The target is a DUF2249 domain-containing protein from Pseudomonadota, possibly a single domain of it: MQEIDVRGLPPPEPFENIMRTLQKLPAEETLQVLIHREPFPLYEALRNSGYTWQANALEDGSFNILITRAA

The starting binder is a 117-residue nanobody: QLQLVESGGGLVQAGGSMRLSCAASGFSENSEMGWHRQAPGKQRELVAKIMLSVTSYDDSVKGRFTISRDNTKNTVYLQMNSLKVEDTAVYYCAAKEFDDLEVDSYWGQGTQVTVSS

Structure prediction before any mutation:
């Protein structure tokens, strides 16, 4: 499992870092993302580019998102 | 500058083939690209879309149309085979550009495809 923390980065850096990391990630691996707000545009991009995810809100208002390749 | 310019439309007989091209300058490799069409008196509808290597098609065109993207040429294609009169429409290239806050949509000017019986 690979982990990245993109909290505090200005747009579009969180999105671009996540997508770049996913393209290098081995197909069976999971990416764990920590981000400072719920990134609804990311979910649309993930759905449309072949990924599934689970998002959990944290007590401080940030989100922990686990991303895996669909099929 | 983000810009979409379609080409390749025209007149074709039913059963024929046609390839549309969209010059897509300034878009990231992570953008979603697509083709929509609008027939006279109808609402604009999605035909096909591609993001990275994942494609999706409207049921009415599955098996007949193929979307592809060449990032080295910044061009999106729609190969249309086994054309039917009902495929007659203005075809629009479309793009969605993403960041973590918003999704921005872009449209080309459209190219006419006319399928004669």
């Amino acid at each position: 499992m690979q982990e990245i923390d993109v909290r505090g980065l200005p747009p579009p850096e969180p999105f671009e870092n996540i997508m770049r990391t996913l393209q290098k990630l081995p197909a069976e691996e999971t990416l764990q993302v920590l981000i400072h707000r719920e990134p609804f545009p990311l979910y649309e991009a993930l759905r449309n580019s072949g990924y599934t995810w689970q998002a959990n809100a944290l007590e401080d208002g940030s989100f922990n998102i686990l991303i895996t390749r669909a099929a | 500058q983000l810009q979409l310019v379609e080409s390749g439309g025209g007149l074709v007989q039913a059963g024929g083939s046609m390839r549309l091209s969209c010059a897509a300058s300034g878009f990231s490799e992570n953008s979603e690209m697509g083709w929509h069409r609008q027939a006279p008196g109808k609402q604009r509808e999605l035909v096909a879309k591609i993001m990275l290597s994942v494609t999706s098609y409207d049921d009415s065109v599955k098996g007949r149309f193929t979307i592809s993207r060449d990032n080295t040429k910044n061009t999106v294609y729609l190969q249309m085979n086994s054309l039917k009169v009902e495929d007659t429409a203005v075809y629009y290239c479309a793009a969605k550009e993403f960041d973590d806050l918003e999704v921005d949509s872009y449209w080309g000017q459209g190219t006419q495809v006319t399928v004669s019986s």

Residues are numbered sequentially along each chain, not by an antibody scheme. None of these binders has been made or assayed, and all structures and binding effects are predictions.

The site spans two helical stretches of the target, one bearing Phe15, Met19, Arg20 and Gln23, the other Pro41, Glu44, Ala45, Asn48 and Ser49. Loops add Pro11, Pro12, Arg37 and Pro39. The binder meets the helices with Asn30 and Glu32 of CDR1 and with Met51, Leu52 and Val54 of CDR2. In its CDR3, Phe98 touches both helices, Lys96 forms a salt bridge with target Glu44, and residues 99 to 101 reach the loops. Each mutant is built on, and compared with, the best design so far, called the template.

## Mutant 1: Leu52→Ile

If Leu52→Ile is introduced, the predicted verdict for binding is no real change. Both side chains rest against target Gln23 and Ser49. Moving the branch point preserves size and hydrophobicity, and this contact appears indifferent to the difference in shape. The starting design remains the template.

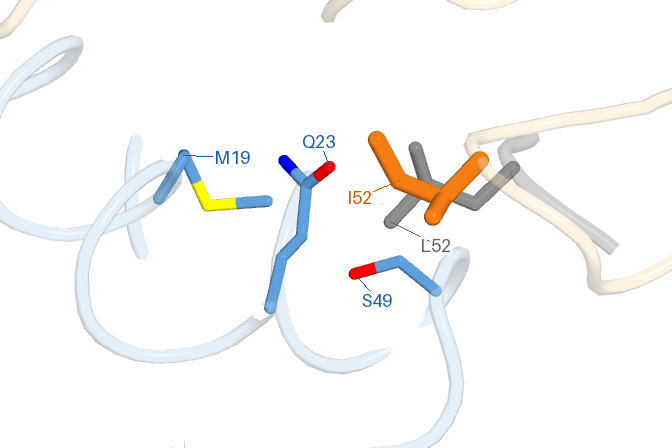
Leu52→Ile beside target Met19, Gln23 and Ser49, with the old side chain gray, the new one orange and the target residues blue. Throughout, dashed lines are the polar contacts of just the one model drawn; a bond that most other predictions lack is treated as absent in the text.

## Mutant 2: Glu102→Val

Glu102→Val gives a binder that is computed to be about as tight as the template. Either residue only grazes target Pro41, so removing the negative charge probably disturbs little at the interface. The swap is not kept.

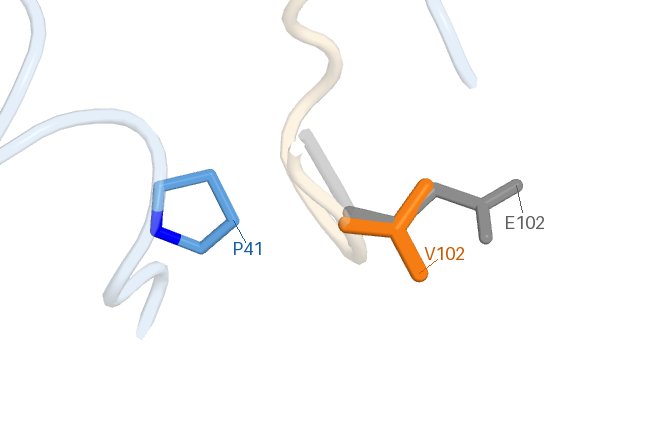
Glu102→Val beside target Pro41.

## Mutant 3: Met51→Asp and Leu52→Tyr

Modeling suggests that, with Met51→Asp and Leu52→Tyr, the binder loses much of its affinity. In the template, Met51 lies against target Ala45, Asn48 and Ser49, and Leu52 against target Gln23 and Ser49. The mutant cannot be placed reliably, so its contacts are unknown. Replacing a flexible nonpolar chain with a short, strongly hydrated carboxylate could be costly, but the bulky tyrosine may also contribute. Both swaps are dropped.

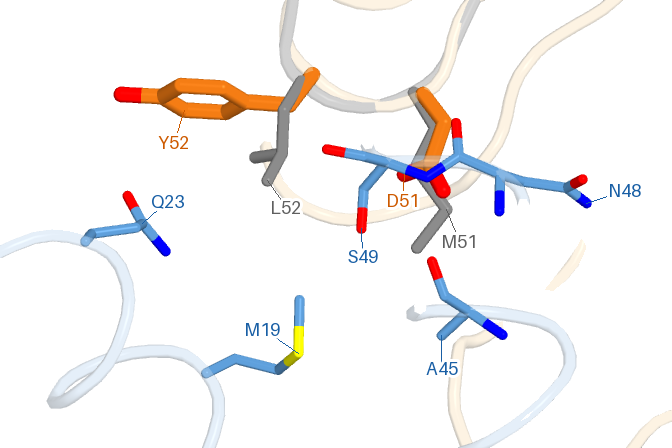
Met51→Asp and Leu52→Tyr, laid onto the template's pose, with target Met19, Gln23, Ala45, Asn48 and Ser49.

## Mutant 4: Leu52→Arg

If Leu52→Arg is introduced, predicted binding stays about the same. Arginine keeps the contact with target Gln23, leaves Ser49 and donates a hydrogen bond to the backbone of target Met19. Meanwhile, binder Asn30 loses its hydrogen bond to target Gln23, so gain and loss may cancel. Leu52 stays.

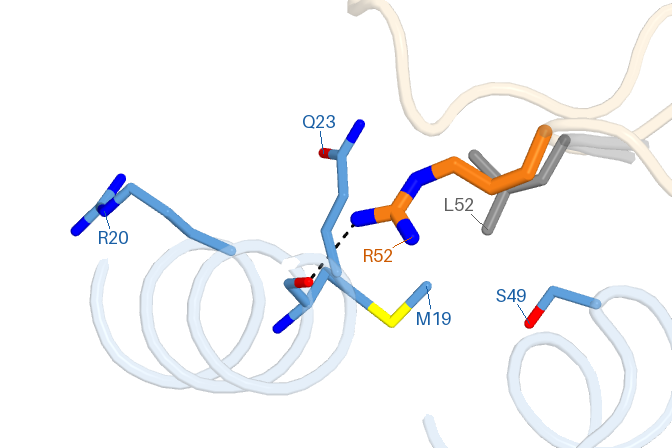
Leu52→Arg with target Met19, Arg20, Gln23 and Ser49.

## Mutant 5: Phe98→Tyr and Glu102→Ile

The pair Phe98→Tyr and Glu102→Ile is expected to give looser binding than the template. Tyrosine retains the ring's contacts with target Phe15, Pro41, Glu44 and Ala45 and adds a hydrogen bond to Glu44, while Ile102 still only brushes target Pro41. The new bond may not repay the cost of stripping water from the hydroxyl, although the effects of the two swaps are not separated. Neither is kept.

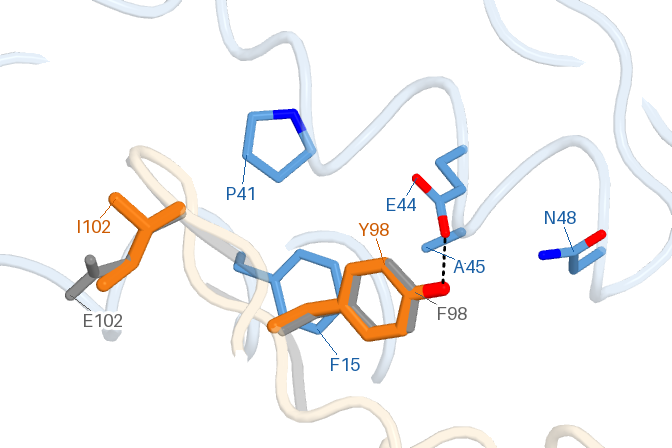
Phe98→Tyr and Glu102→Ile with target Phe15, Pro41, Glu44, Ala45 and Asn48.

## Mutant 6: Glu102→Arg and Val103→Ile

Modeling suggests that, upon Glu102→Arg and Val103→Ile, the binder gains affinity. Isoleucine, one carbon larger than valine, keeps the contact with target Pro41 and also reaches Glu44. Arg102 reverses a charge but, like the glutamate, scarcely meets target Pro41. The contacts point to fuller packing at 103, though this mutant alone cannot assign the credit. Both swaps enter the template.

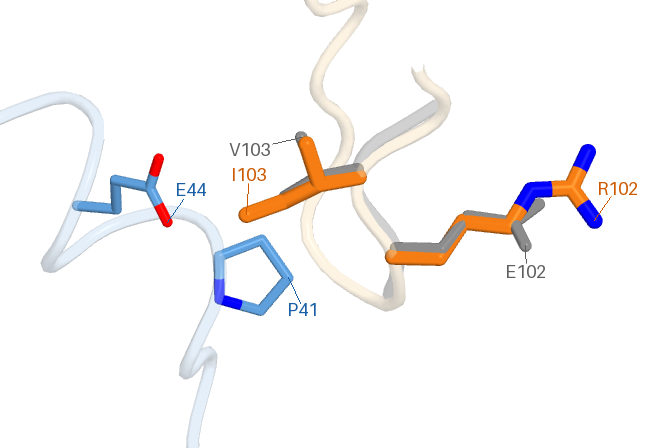
Glu102→Arg and Val103→Ile with target Pro41 and Glu44.

## Mutant 7: Asp100→Ala and Ile103→Trp

If Asp100→Ala and Ile103→Trp are introduced, the predicted verdict is severe impairment. Asp100 sits against target Pro11 and Pro14 and forms a salt bridge with Arg37; alanine trades these for a hydrogen bond between its backbone and that of target Leu42. Trp103 stays on target Pro41 and hydrogen-bonds to Glu44. Binder Leu101 shifts from target Pro11 to Pro39, and binder Asn30 picks up target Phe15. This suggests that CDR3 settles differently, which either swap could cause. The template is unchanged.

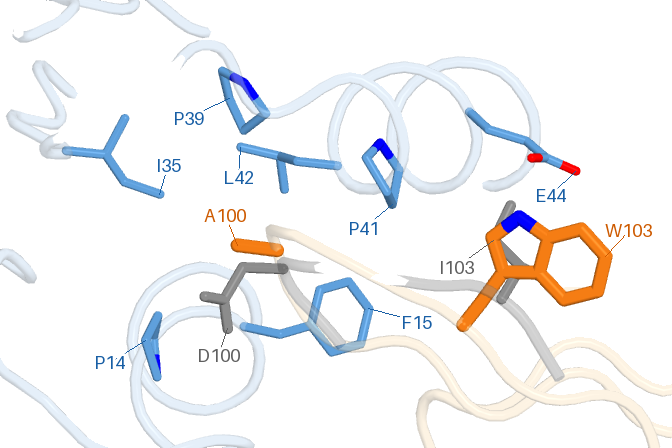
Asp100→Ala and Ile103→Trp with target Pro14, Phe15, Ile35, Pro39, Pro41, Leu42 and Glu44.

## Mutant 8: Phe98→Met

Phe98→Met is computed to bind far more loosely than the template. Methionine still touches target Phe15 and Ala45 but loses Pro41 and Glu44. Binder Asp99 also leaves target Pro11, and new hydrogen bonds from binder Lys49 to target Asn48 and from binder Asp100 to the target Phe15 backbone do not compensate. Hydrophobicity alone seems insufficient: a broad, flat ring spans the two helices better than a thin chain. Phe98 stays.

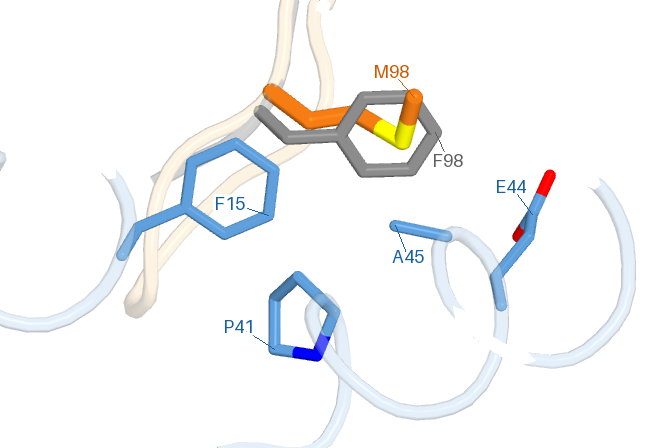
Phe98→Met with target Phe15, Pro41, Glu44 and Ala45.

## Mutant 9: Glu32→His

Modeling suggests that, upon Glu32→His, the binder loses affinity. Glu32 hydrogen-bonds to target Asn48 but lies near the like charge of target Glu44. Histidine removes both the repulsion and the bond, and simply leans on Asn48. Elsewhere, binder Asn30 gains contact with target Phe15, and binder Lys49 bonds to target Asn48. The polar ring may fit too poorly to make up for the lost bond. The swap is discarded.

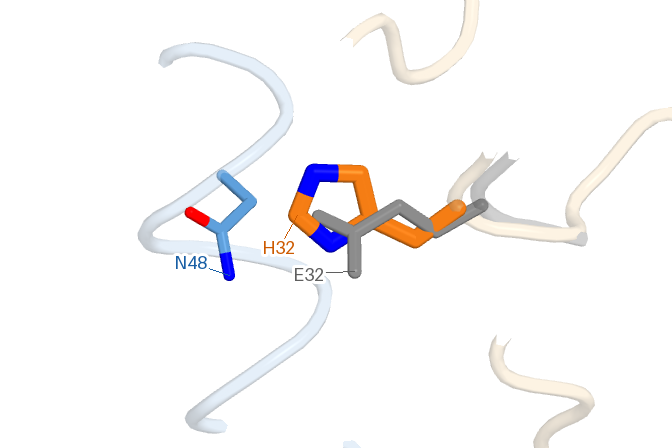
Glu32→His beside target Asn48.

## Mutant 10: Asp100→Asn and Arg102→Leu

If Asp100→Asn and Arg102→Leu are introduced, binding is predicted to suffer greatly. Asparagine has nearly the shape of aspartate and stays against target Pro11 and Pro14, but being neutral it loses the salt bridge to Arg37. Leu102 remains at the fringe of target Pro41. The missing charge at 100 is the likelier cause, though the second swap cannot be excluded. Neither is carried forward.

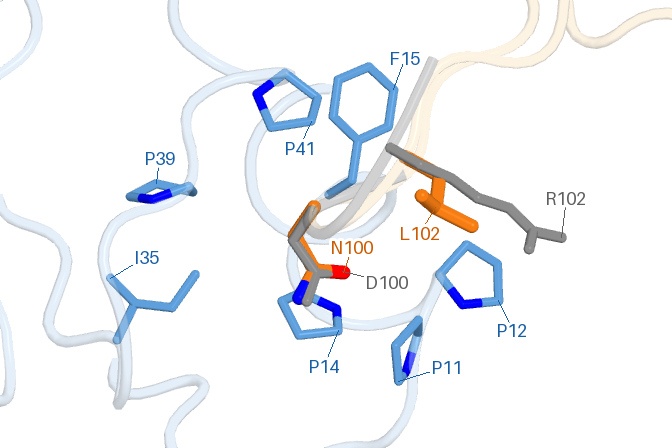
Asp100→Asn and Arg102→Leu with target Pro11, Pro12, Pro14, Phe15, Ile35, Pro39 and Pro41.

## Mutant 11: Val54→Ala

Val54→Ala is expected to be a looser binder than the template. Alanine still touches target Ser49, and binder Glu32 and Lys49 even gain contacts with target Asn48. The contacts do not explain the loss, although the smaller side chain presumably covers less surface. Val54 stays.

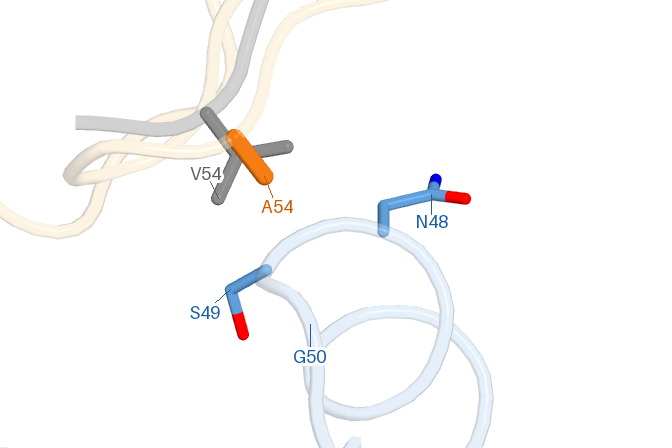
Val54→Ala with target Asn48, Ser49 and Gly50.

## Mutant 12: Leu101→Trp

Modeling suggests that, upon Leu101→Trp, the binder retains about the same affinity. The indole keeps target Pro11 and Arg37 and adds Ile35, His36 and Pro39. Binder Asp100 gains contacts with target Phe15, and binder Lys49 bonds to target Asn48. However, Asp100 loses its salt bridge to target Arg37, and binder Asp99 leaves target Pro11. The larger ring seems to cost its neighbors as much as it gains, and Leu101 stays.

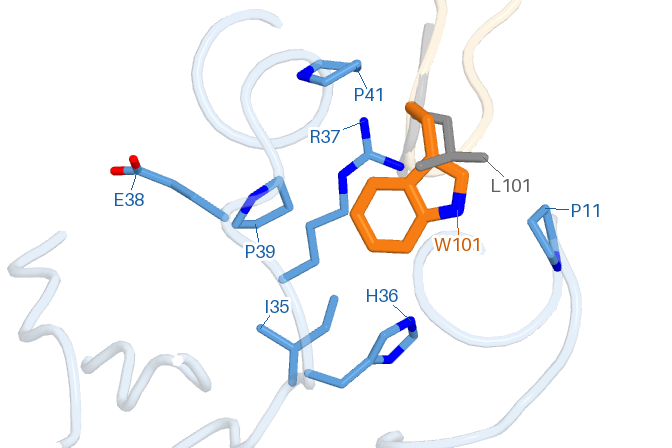
Leu101→Trp with target Pro11, Ile35 through Pro39, and Pro41.

## Mutant 13: Asp100→Phe

If Asp100→Phe is introduced, the computed verdict is a large loss of binding. The ring touches target Pro11, Pro14, Ile35, His36 and Arg37 but cannot form the salt bridge. Binder Leu101 loses target Pro11, and binder Glu97 comes near the like charge of target Glu16. Every mutant lacking Asp100 fares badly, yet mutant 12 loses the bridge without net penalty, so the aspartate may also help shape the loop. It is retained.

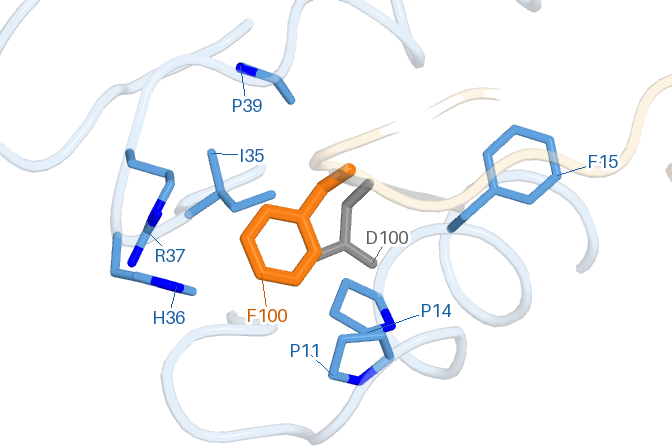
Asp100→Phe with target Pro11, Pro14, Phe15, Ile35, His36, Arg37 and Pro39.

## Mutant 14: Asn30→Phe

Asn30→Phe is predicted to bind more tightly than the template. In this template, Asn30 touches target Met19 and hydrogen-bonds to Glu16 and Gln23. Phenylalanine gives up those bonds and lies along target Phe15, Met19, Arg20 and Gln23. Surface hydrogen bonds compete with water and often yield little, so covering the helix's nonpolar atoms is plausibly the better bargain. Phe30 joins the template.

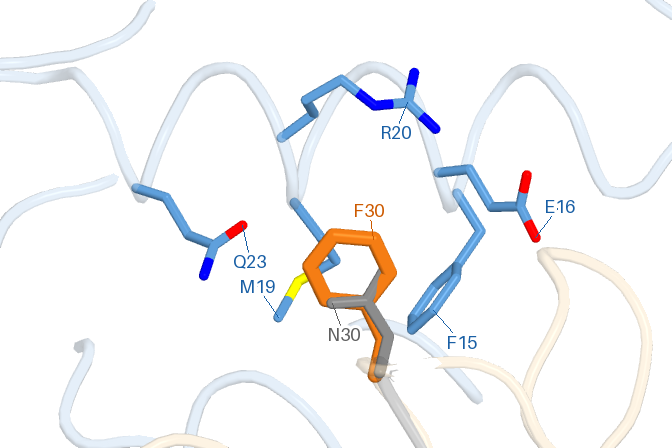
Asn30→Phe with target Phe15, Glu16, Met19, Arg20 and Gln23.

## Mutant 15: Arg102→Glu

Modeling suggests that, upon Arg102→Glu, affinity is essentially preserved. Both residues make only glancing contact with target Pro41. Because restoring the original glutamate costs nothing evident, the gain in mutant 6 probably belongs to Ile103. The template keeps Arg102.

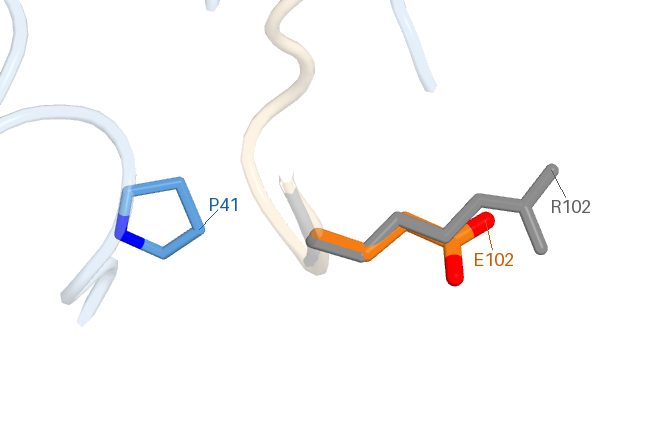
Arg102→Glu beside target Pro41.

## Mutant 16: Glu32→Leu

If Glu32→Leu is introduced, the predicted verdict for binding is improvement. Leucine rests against target Asn48, giving up the hydrogen bond and ending the repulsion with target Glu44. Histidine does the same with the opposite result, so charge removal cannot be the whole explanation. Leucine's shape or lower cost of burial may make the difference. The swap is kept.

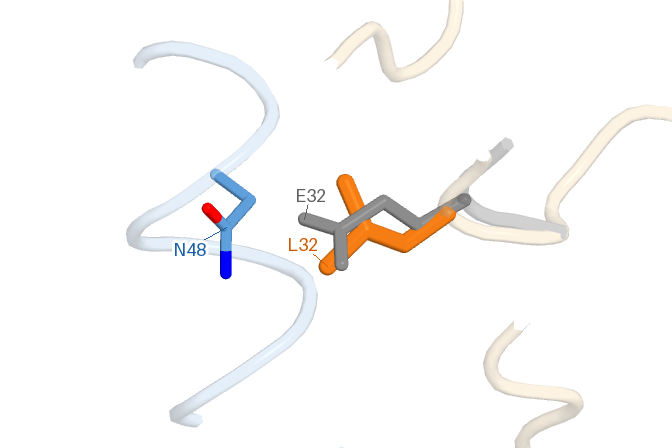
Glu32→Leu beside target Asn48.

## What the target wants

The best design carries Asn30→Phe, Glu32→Leu, Glu102→Arg and Val103→Ile: QLQLVESGGGLVQAGGSMRLSCAASGFSEFSLMGWHRQAPGKQRELVAKIMLSVTSYDDSVKGRFTISRDNTKNTVYLQMNSLKVEDTAVYYCAAKEFDDLRIDSYWGQGTQVTVSS

Its interface is modeled with confidence, and it is predicted to bind far better than the starting nanobody.

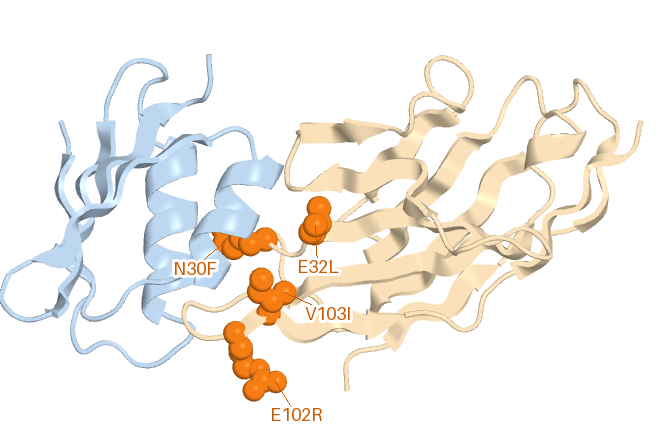
The final complex, with the target pale blue, the binder pale orange and the side chains that differ from the start as orange spheres.

The predictions favor a CDR3 built around Phe98, which spans target Phe15, Pro41, Glu44 and Ala45, and Asp100, which sits on target Pro11 and Pro14. The aspartate's salt bridge is absent from the final model, so its value probably goes beyond that pairing. Binder Lys96 keeps its bridge to target Glu44, but no mutant tests it.

The predicted gains come from nonpolar side chains around this core: phenylalanine at binder position 30, leucine at 32 and, most likely, isoleucine at 103. Val54 is worth preserving, as is Met51 on less direct evidence. Position 52 tolerates isoleucine or arginine, 101 accepts tryptophan, and 102 accepts either charge.

The predictions disfavor replacing Asp100, or placing methionine at 98, histidine at 32 or alanine at 54. Aspartate at 51, tyrosine at 52 or 98 and tryptophan at 103 are suspect, though each appears only alongside another swap.